Biochemist: The target is a ParE-like toxin domain-containing protein from a bacterial type II toxin-antitoxin system.

Its sequence is: MALKILSTPTFNRVVKKMPARDKKVVDQVVMEITAAPAIGKEKKGDLAGVFVFKFKINKQETLLAYRLLPDKRKPQEVVLLNIGSHENFYTIMKR

The starting antibody Fv is: VH: EVQLVQSGAEVKKPGASVKVSCKASGYVFAIYFMHWVRQAPGQGLEWIGYIYPAYGDTTYRRKFQGRVTMTADTSTSTVYMELSSLRSEDTAVYYCARLVLWGEGLDYWGQGTLVTVSS VL: DVQVTQSPSSLSASVGDRVTITCRSSQSLKDRDGDDSLSWYLHKPGKAPQLLIYEASTRASGVPDRFSGSGSGTDFTLTISSLQPEDFATYYCQQSKSEPYTFGQGTKVEIK

The predicted pose of the binder on its target:
């Protein structure tokens, strides 16, 4: 059963600013996450329940944050929360 | 099933060039780095470089800079490595290997291509 | 360049033995997220190398649990808890923290 993909305005704004070539890579990475949703590292504390997947777009290290709903054991949806480099990614997540 | 199938063995003279192919199947070719690694007789593994097929961007180990060219054809899911100005010390088995999407590990390897350089 | 050095260069062992191989890096392989860019490979003559461990301790898919990786920073260990007949091979570590990526010189594990 394929997971439903949802995204936040924060995620959408970052992707909208990307070059078209980068957007295509992000789309393909999102498909890989839906096929194997446990691939990201689950965070704790203020970010409990958030998974972070670290990958490269070419040579640029990129972080993607997501949640699994209704829960991680039997997810039906992947909610894409944020994407970016270390500096931008964690700054936005602290807001 | 992920597979990397390389072209067959080559025998070359010093000064010639060789172009080795690596055809990928079973995964999203464009977004996984492809590395090239060689092993000369009686030697260990030596990293040559990598290509990012989605962008065609490459990085080569300094000793190969100027002699190696890697290209990717996403329509055929094939990576090529060309090594020019061949010397006898270039005799080796050449491998293509895919980098995992998360982390740093070469999880699938081609079967290897023996390149022999002899006068 | 980052150098990685394996120890021992070779060893003889019997089926069922516990085997350890070490890999020492000239620089820390730890990144800003605490991940170590160190991988281990098994290589038999006439066959392609096989990934065993990446990120120091993550076992690759399909690799038996007798293989484990440990260590951090500059010192890493591959452990084979109970050596099997198919495990006689040459083992390589590789650092992928800094280009050029480099392999250790190899450790040949031979039947006693």
């Amino acid at each position: 059963m394929a997971l439903k993909i949802l995204s936040t305005p924060t995620f959408n704004r970052v992707v909208k600013k990307m070059p078209a070539r980068d957007k295509k890579v992000v789309d393909q990475v999102v498909m890989e996450i839906t096929a194997a949703p446990a691939i990201g590292k689950e965070k704790k504390g203020d970010l409990a329940g958030v998974f972070v997947f670290k990958f490269k777009i070419n040579k640029q290290e990129t972080l993607l944050a997501y949640r699994l709903l209704p829960d991680k054991r039997k997810p039906q949806e992947v909610v894409l929360l944020n994407i970016g480099s270390h500096e931008n990614f964690y700054t936005i997540m602290k807001r | 099933e992920v597979q990397l199938v390389q072209s067959g063995a080559e025998v070359k003279k010093p000064g010639a060039s060789v172009k080795v192919s690596c055809k990928a199947s079973g995964y999203v070719f464009a977004i996984y780095f492809m590395h090239w690694v060689r092993q000369a007789p009686g030697q260990g593994l030596e990293w040559i470089g990598y290509i990012y097929p989605a962008y065609g961007d490459t990085t080569y180990r300094r000793k190969f800079q100027g002699r190696v060219t890697m290209t990717a054809d996403t329509s055929t899911s094939t990576v090529y490595m060309e090594l020019s100005s061949l010397r006898s010390e270039d005799t080796a088995v050449y491998y293509c290997a895919r980098l995992v999407l998360w982390g740093e590990g070469l999880d699938y390897w081609g079967q290897g291509t023996l390149v022999t350089v002899s006068s | 360049d980052v150098q990685v050095t394996q120890s021992p260069s070779s060893l003889s062992a019997s089926v069922g033995d516990r085997v350890t191989i070490t890999c020492r890096s000239s620089q820390s392989l730890k990144d800003r997220d605490g991940d170590d860019s160190l991988s281990w490979y098994l290589h038999k003559p006439g066959k392609a190398p096989q990934l065993l461990i990446y990120e120091a301790s993550t076992r690759a898919s399909g690799v038996p649990d007798r293989f484990s990786g440990s260590g951090s920073g500059t010192d890493f260990t591959l452990t084979i808890s109970s050596l099997q007949p198919e495990d006689f091979a040459t083992y390589y570590c590789q650092q992928s923290k800094s280009e050029p990526y480099t392999f250790g010189q190899g450790t040949k594990v031979e039947i006693k």

Structural biologist: The structures are modeled, so every effect on binding is a prediction, not a measurement.

Biochemist: Numbering each chain sequentially, what does light-chain Asp35Ser do?

Structural biologist: Computed binding goes down sharply. This CDR-L1 aspartate forms salt bridges with target Lys41 and Lys54, whereas serine finds no stable partner. Light-chain Asp31 also loses its bridge to Lys54. Those lysines appear to need negative charge nearby.

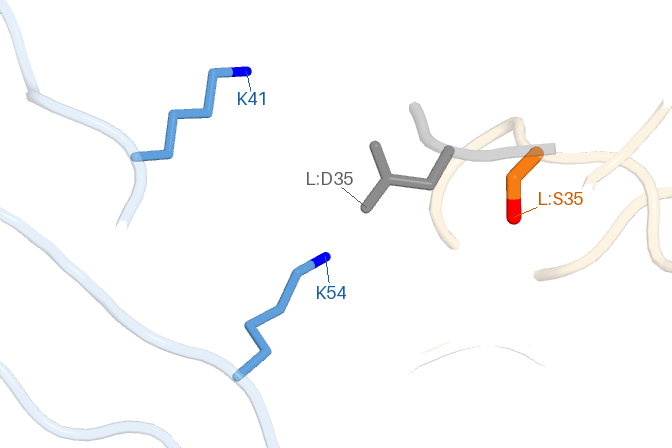
Light-chain Asp35Ser is shown with target Lys41 and Lys54, the old side chain gray, the new one orange and target residues blue. Only one of the repeated predictions is pictured each time, with dashes for its possible hydrogen bonds; the text goes by what most predictions agree on, which may be fewer bonds.

Biochemist: What about heavy-chain Tyr52Asn?

Structural biologist: It is strongly disfavored by the calculation. The CDR-H2 tyrosine rests against target Ile57 and Asn58. Its ring may provide important packing, but the variant cannot be placed reliably, so its contacts are unknown.

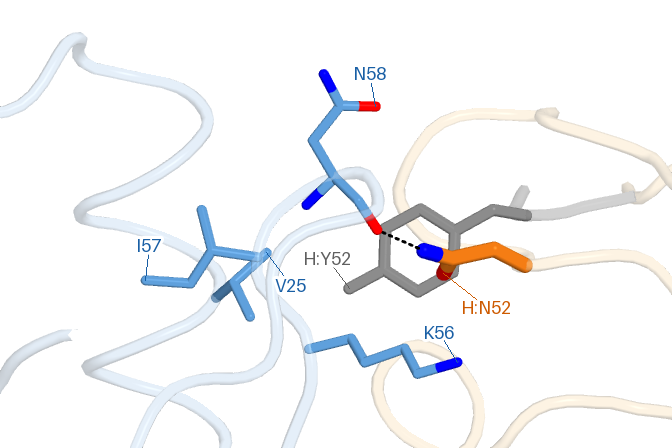
Heavy-chain Tyr52Asn appears with target Val25, Lys56, Ile57 and Asn58.

Biochemist: And heavy-chain Tyr32Lys/light-chain Asp33His?

Structural biologist: The pair is computed to be unfavorable. In CDR-H1, lysine replaces a hydrogen bond to target Glu32 with a salt bridge. In CDR-L1, histidine reaches target Glu61 and Leu63 but gives up the aspartate's bridge to Lys54 and hydrogen bond to His86. Either mutation could be responsible.

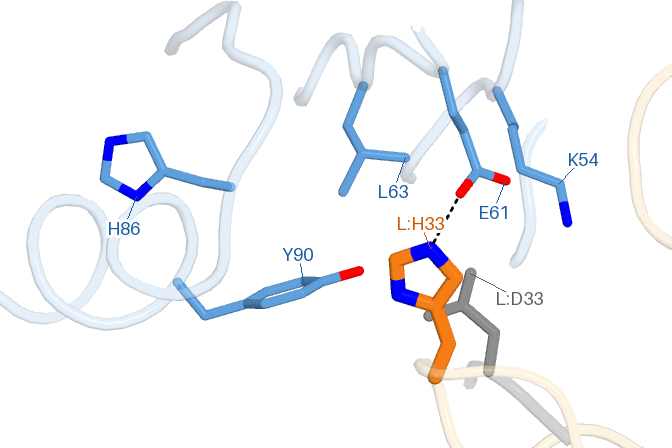
Light-chain Asp33His is drawn among target Lys54, Glu61, Leu63 and His86.

Biochemist: How does heavy-chain Asp57Asn fare?

Structural biologist: Computed binding goes down. This CDR-H2 residue keeps its hydrogen bond to target Asn58 but loses its packing there, a small change that does not clearly explain the result.

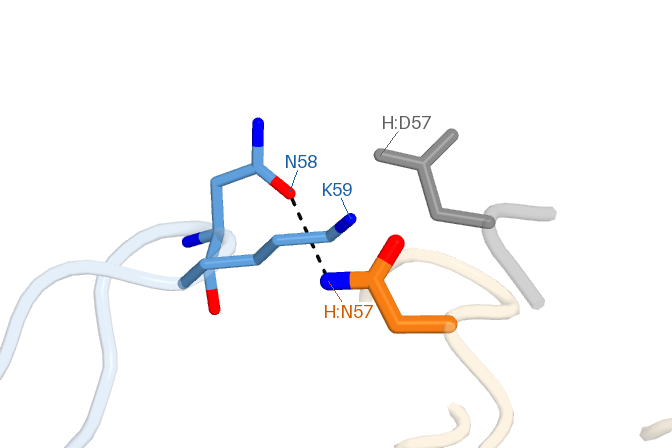
Heavy-chain Asp57Asn is shown beside target Asn58 and Lys59.

Biochemist: What happens with heavy-chain Tyr32Phe/Gly105Arg?

Structural biologist: Computed binding goes up, and this variant becomes the template for the next step. Without the hydroxyl, position 32 exchanges its hydrogen bond to target Glu32 for packing against Glu32, Ile39 and Phe53. Neighboring heavy-chain Val28 and Ile31 also gain contact with Glu32, while some packing elsewhere is lost. Phenylalanine plausibly suits this partly hydrophobic patch. The CDR-H3 arginine has no lasting target contact, but the two effects cannot be separated.

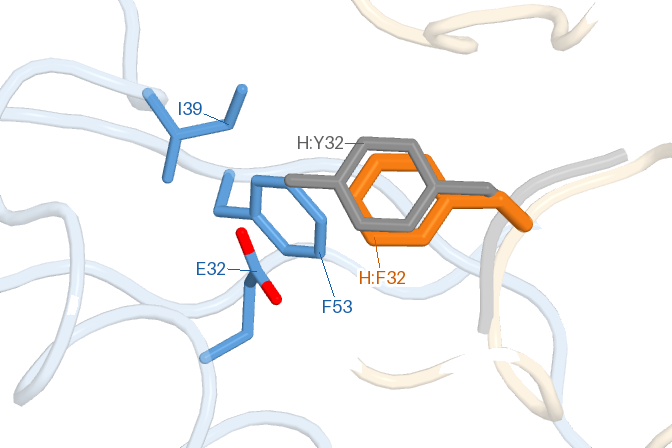
Heavy-chain Tyr32Phe appears with target Glu32, Ile39 and Phe53, the old binder overlaid on the new pose.

Biochemist: And heavy-chain Glu104Asn?

Structural biologist: It is favored by the calculation and joins the template. This CDR-H3 glutamate pairs with target Lys56 in the starting design, but by this step it has no stable target partner. Neither does asparagine, so the contacts leave the gain unexplained.

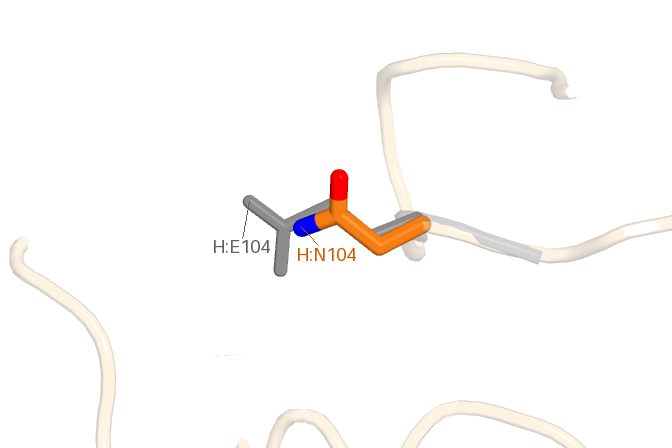
Heavy-chain Glu104Asn is shown with no target residue near enough to draw.

Biochemist: What does heavy-chain Phe33Glu do?

Structural biologist: It is computed to be favorable and is carried forward. A CDR-H1 ring lying against target Lys56 gives way to a carboxylate that forms a salt bridge with it, probably a better match for the lysine's charge. Heavy-chain Trp102 also gains packing against target Val52 and Leu63.

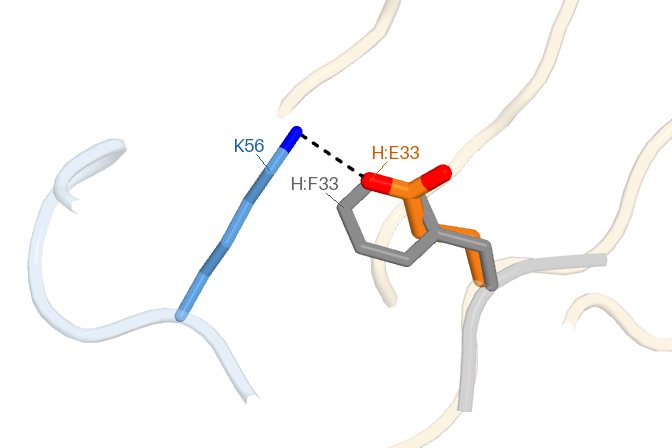
Heavy-chain Phe33Glu is drawn beside target Lys56.

Biochemist: How about heavy-chain Tyr27Arg?

Structural biologist: The calculation disfavors it. The CDR-H1 tyrosine only grazes target Glu32, while arginine forms a salt bridge with it, as does heavy-chain Arg98. However, heavy-chain Val28 and Ile31 lose their contacts with that glutamate, including a backbone hydrogen bond. The new bridges may displace something more valuable.

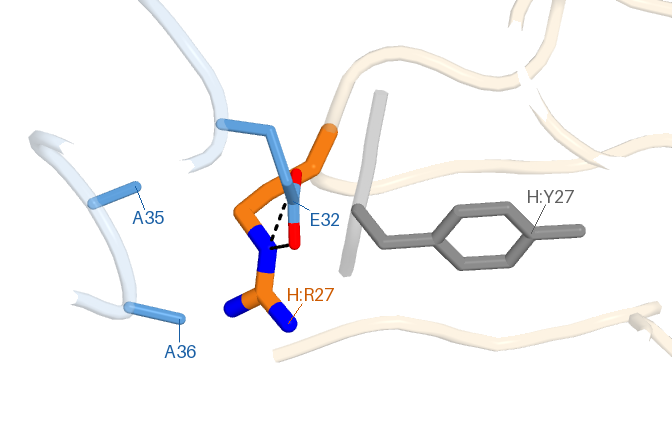
Heavy-chain Tyr27Arg appears with target Glu32, Ala35 and Ala36.

Biochemist: And heavy-chain Tyr50Glu/Tyr52Glu?

Structural biologist: Computed binding goes down steeply. In the template's CDR-H2, Tyr50 just brushes target Lys56, while Tyr52 lies against it and hydrogen-bonds to its backbone. Neither glutamate holds a target contact, and heavy-chain Trp102 loses some packing. Simply placing acids near a lysine seems insufficient.

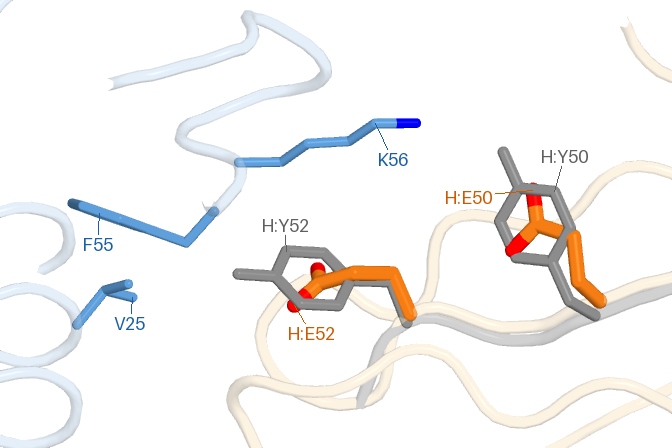
Heavy-chain Tyr50Glu/Tyr52Glu is shown with target Val25, Phe55 and Lys56.

Biochemist: What comes of heavy-chain Leu101Ser?

Structural biologist: Computed binding is about unchanged, so the template stays. The CDR-H3 leucine spans target Lys54, Phe55 and Lys56, while serine reaches only Lys54. New packing of heavy-chain Phe32 and Val100 against target Ile39 may compensate.

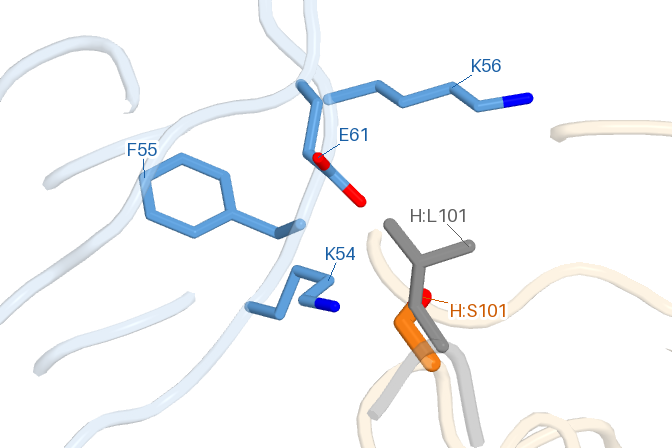
Heavy-chain Leu101Ser is drawn with target Lys54, Phe55, Lys56 and Glu61.

Biochemist: What about heavy-chain Glu33Tyr/Tyr55Asp?

Structural biologist: Together they are computed to be highly unfavorable. Position 33 loses its salt bridge to target Lys56. The new CDR-H2 aspartate bridges to that lysine instead, but forfeits the tyrosine's packing against target Arg21, Val25, Ile57 and Asn58 and its hydrogen bond to Asp22. Relocating the bridge apparently cannot repay those losses, though each mutation's share is unknown.

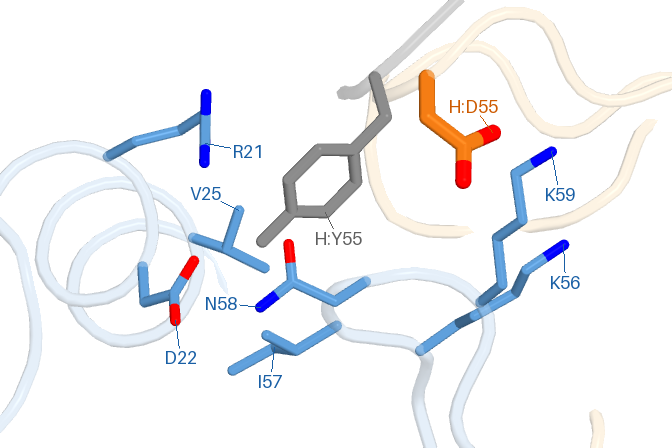
Heavy-chain Tyr55Asp appears among target Arg21, Asp22, Val25, Lys56, Ile57 and Asn58.

Biochemist: And heavy-chain Asp57Ser?

Structural biologist: It is roughly neutral in the calculation and is not kept. The aspartate now leans on target Lys59, and serine lets that contact go. Heavy-chain Tyr55 gains a hydrogen bond to the backbone of target Asn58, perhaps offsetting the loss.

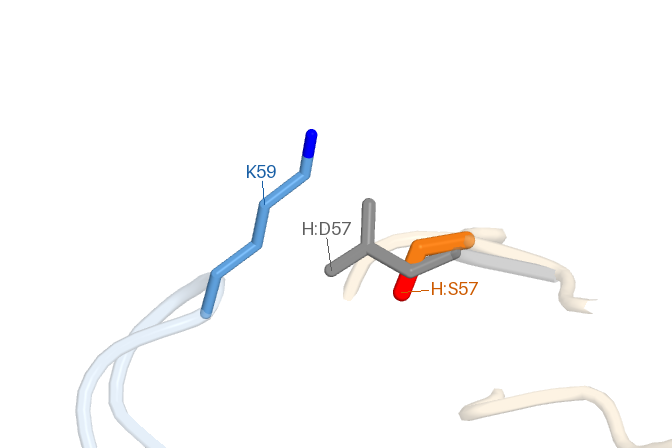
Heavy-chain Asp57Ser is shown beside target Lys59.

Biochemist: How does heavy-chain Tyr27Arg/Tyr50Phe fare?

Structural biologist: This step is disfavored by the calculation. Arginine again bridges to target Glu32, while heavy-chain Val28 loses its backbone hydrogen bond there. Phenylalanine drops the tyrosine's faint contact with target Lys56. The resemblance to Tyr27Arg alone suggests that the arginine accounts for much of the cost.

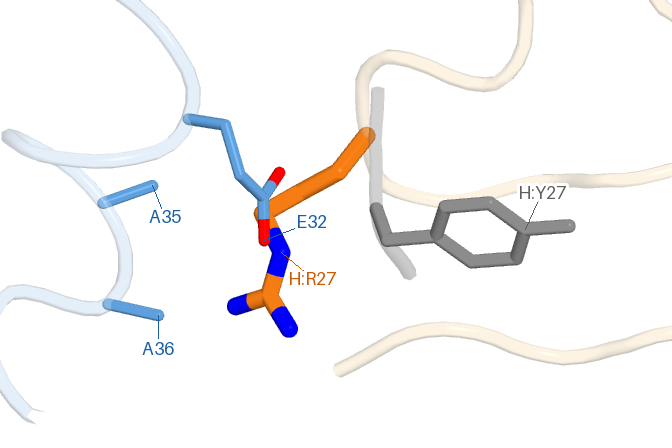
Heavy-chain Tyr27Arg is drawn with target Glu32, Ala35 and Ala36.

Biochemist: What does heavy-chain Phe32Trp do?

Structural biologist: Computed binding holds about level, and the template keeps phenylalanine. Tryptophan preserves the packing against target Glu32 and Phe53 and adds a hydrogen bond to Glu32. Aromatic packing seems to matter more here than that bond.

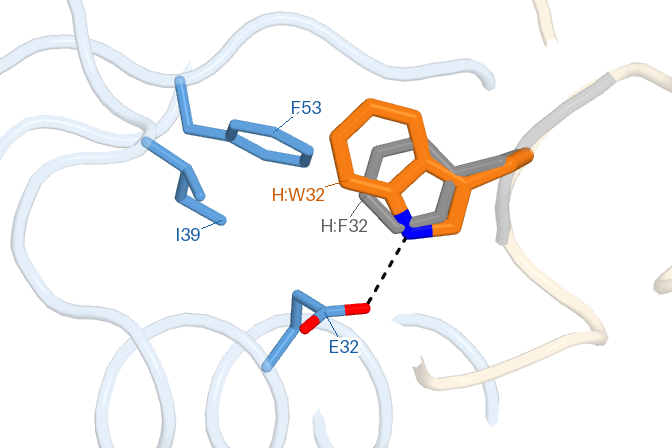
Heavy-chain Phe32Trp appears with target Glu32, Ile39 and Phe53.

Biochemist: And light-chain Glu55Trp?

Structural biologist: That is computed to be unfavorable. The CDR-L2 glutamate forms a salt bridge with target Lys41, whereas tryptophan merely lies against it. Light-chain Asp33 also loses its hydrogen bond to target His86. The lysine appears to prefer a charged partner to a bulky ring.

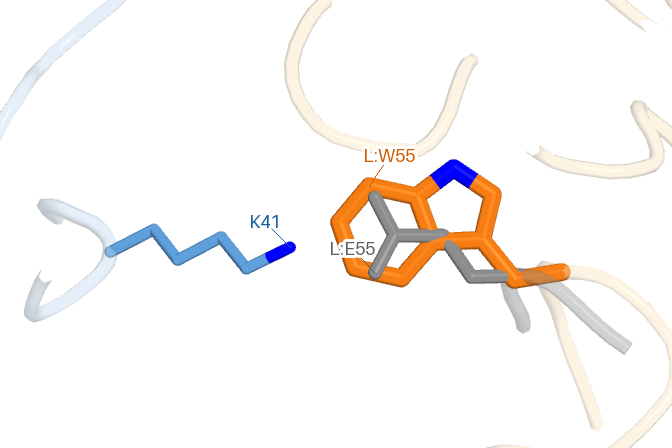
Light-chain Glu55Trp is shown beside target Lys41.

Biochemist: What about heavy-chain Leu101Asp?

Structural biologist: Computed binding hardly moves, so leucine stays. Aspartate still touches target Lys54 and trades packing against Phe55 and Lys56 for a salt bridge to Lys56. That lysine already pairs with heavy-chain Glu33, so another acid may add little.

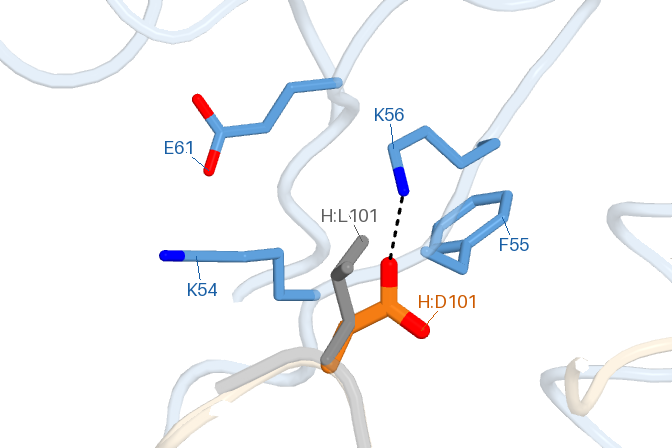
Heavy-chain Leu101Asp is drawn with target Lys54, Phe55, Lys56 and Glu61.

Biochemist: Which design ranks highest overall?

Structural biologist: The template carrying heavy-chain Tyr32Phe/Phe33Glu/Glu104Asn/Gly105Arg. Its computed binding is far better than the starting design's, and its interface is predicted with confidence.

Its sequence is: VH: EVQLVQSGAEVKKPGASVKVSCKASGYVFAIFEMHWVRQAPGQGLEWIGYIYPAYGDTTYRRKFQGRVTMTADTSTSTVYMELSSLRSEDTAVYYCARLVLWGNRLDYWGQGTLVTVSS VL: DVQVTQSPSSLSASVGDRVTITCRSSQSLKDRDGDDSLSWYLHKPGKAPQLLIYEASTRASGVPDRFSGSGSGTDFTLTISSLQPEDFATYYCQQSKSEPYTFGQGTKVEIK

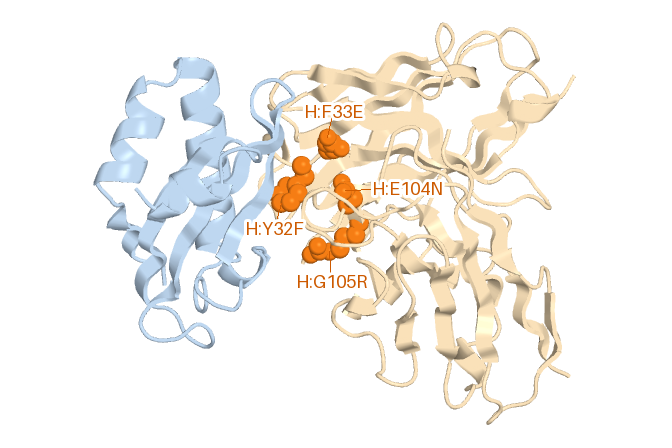
The whole complex shows the target in pale blue and the binder in pale orange, with side chains that differ from the start as orange spheres.

Biochemist: So what does this target want from a binder?

Structural biologist: The predictions favor well-placed acids facing its lysines: heavy-chain Glu33 for target Lys56, light-chain Asp33 for target Lys54, and light-chain Asp35 and Glu55 for target Lys41. They also favor aromatic packing, with phenylalanine or tryptophan at heavy-chain position 32 and tyrosines at 52 and 55. Heavy-chain Val28, Ile31 and Trp102 and light-chain Arg32 contribute modeled contacts too, though no mutation tests them. Heavy-chain position 101 tolerates smaller polar residues, and asparagine is preferred to glutamate at 104.

The predictions argue against removing those acids, replacing the contacting tyrosines with small or acidic residues, or putting arginine at heavy-chain position 27, where a new salt bridge comes with the loss of neighboring contacts.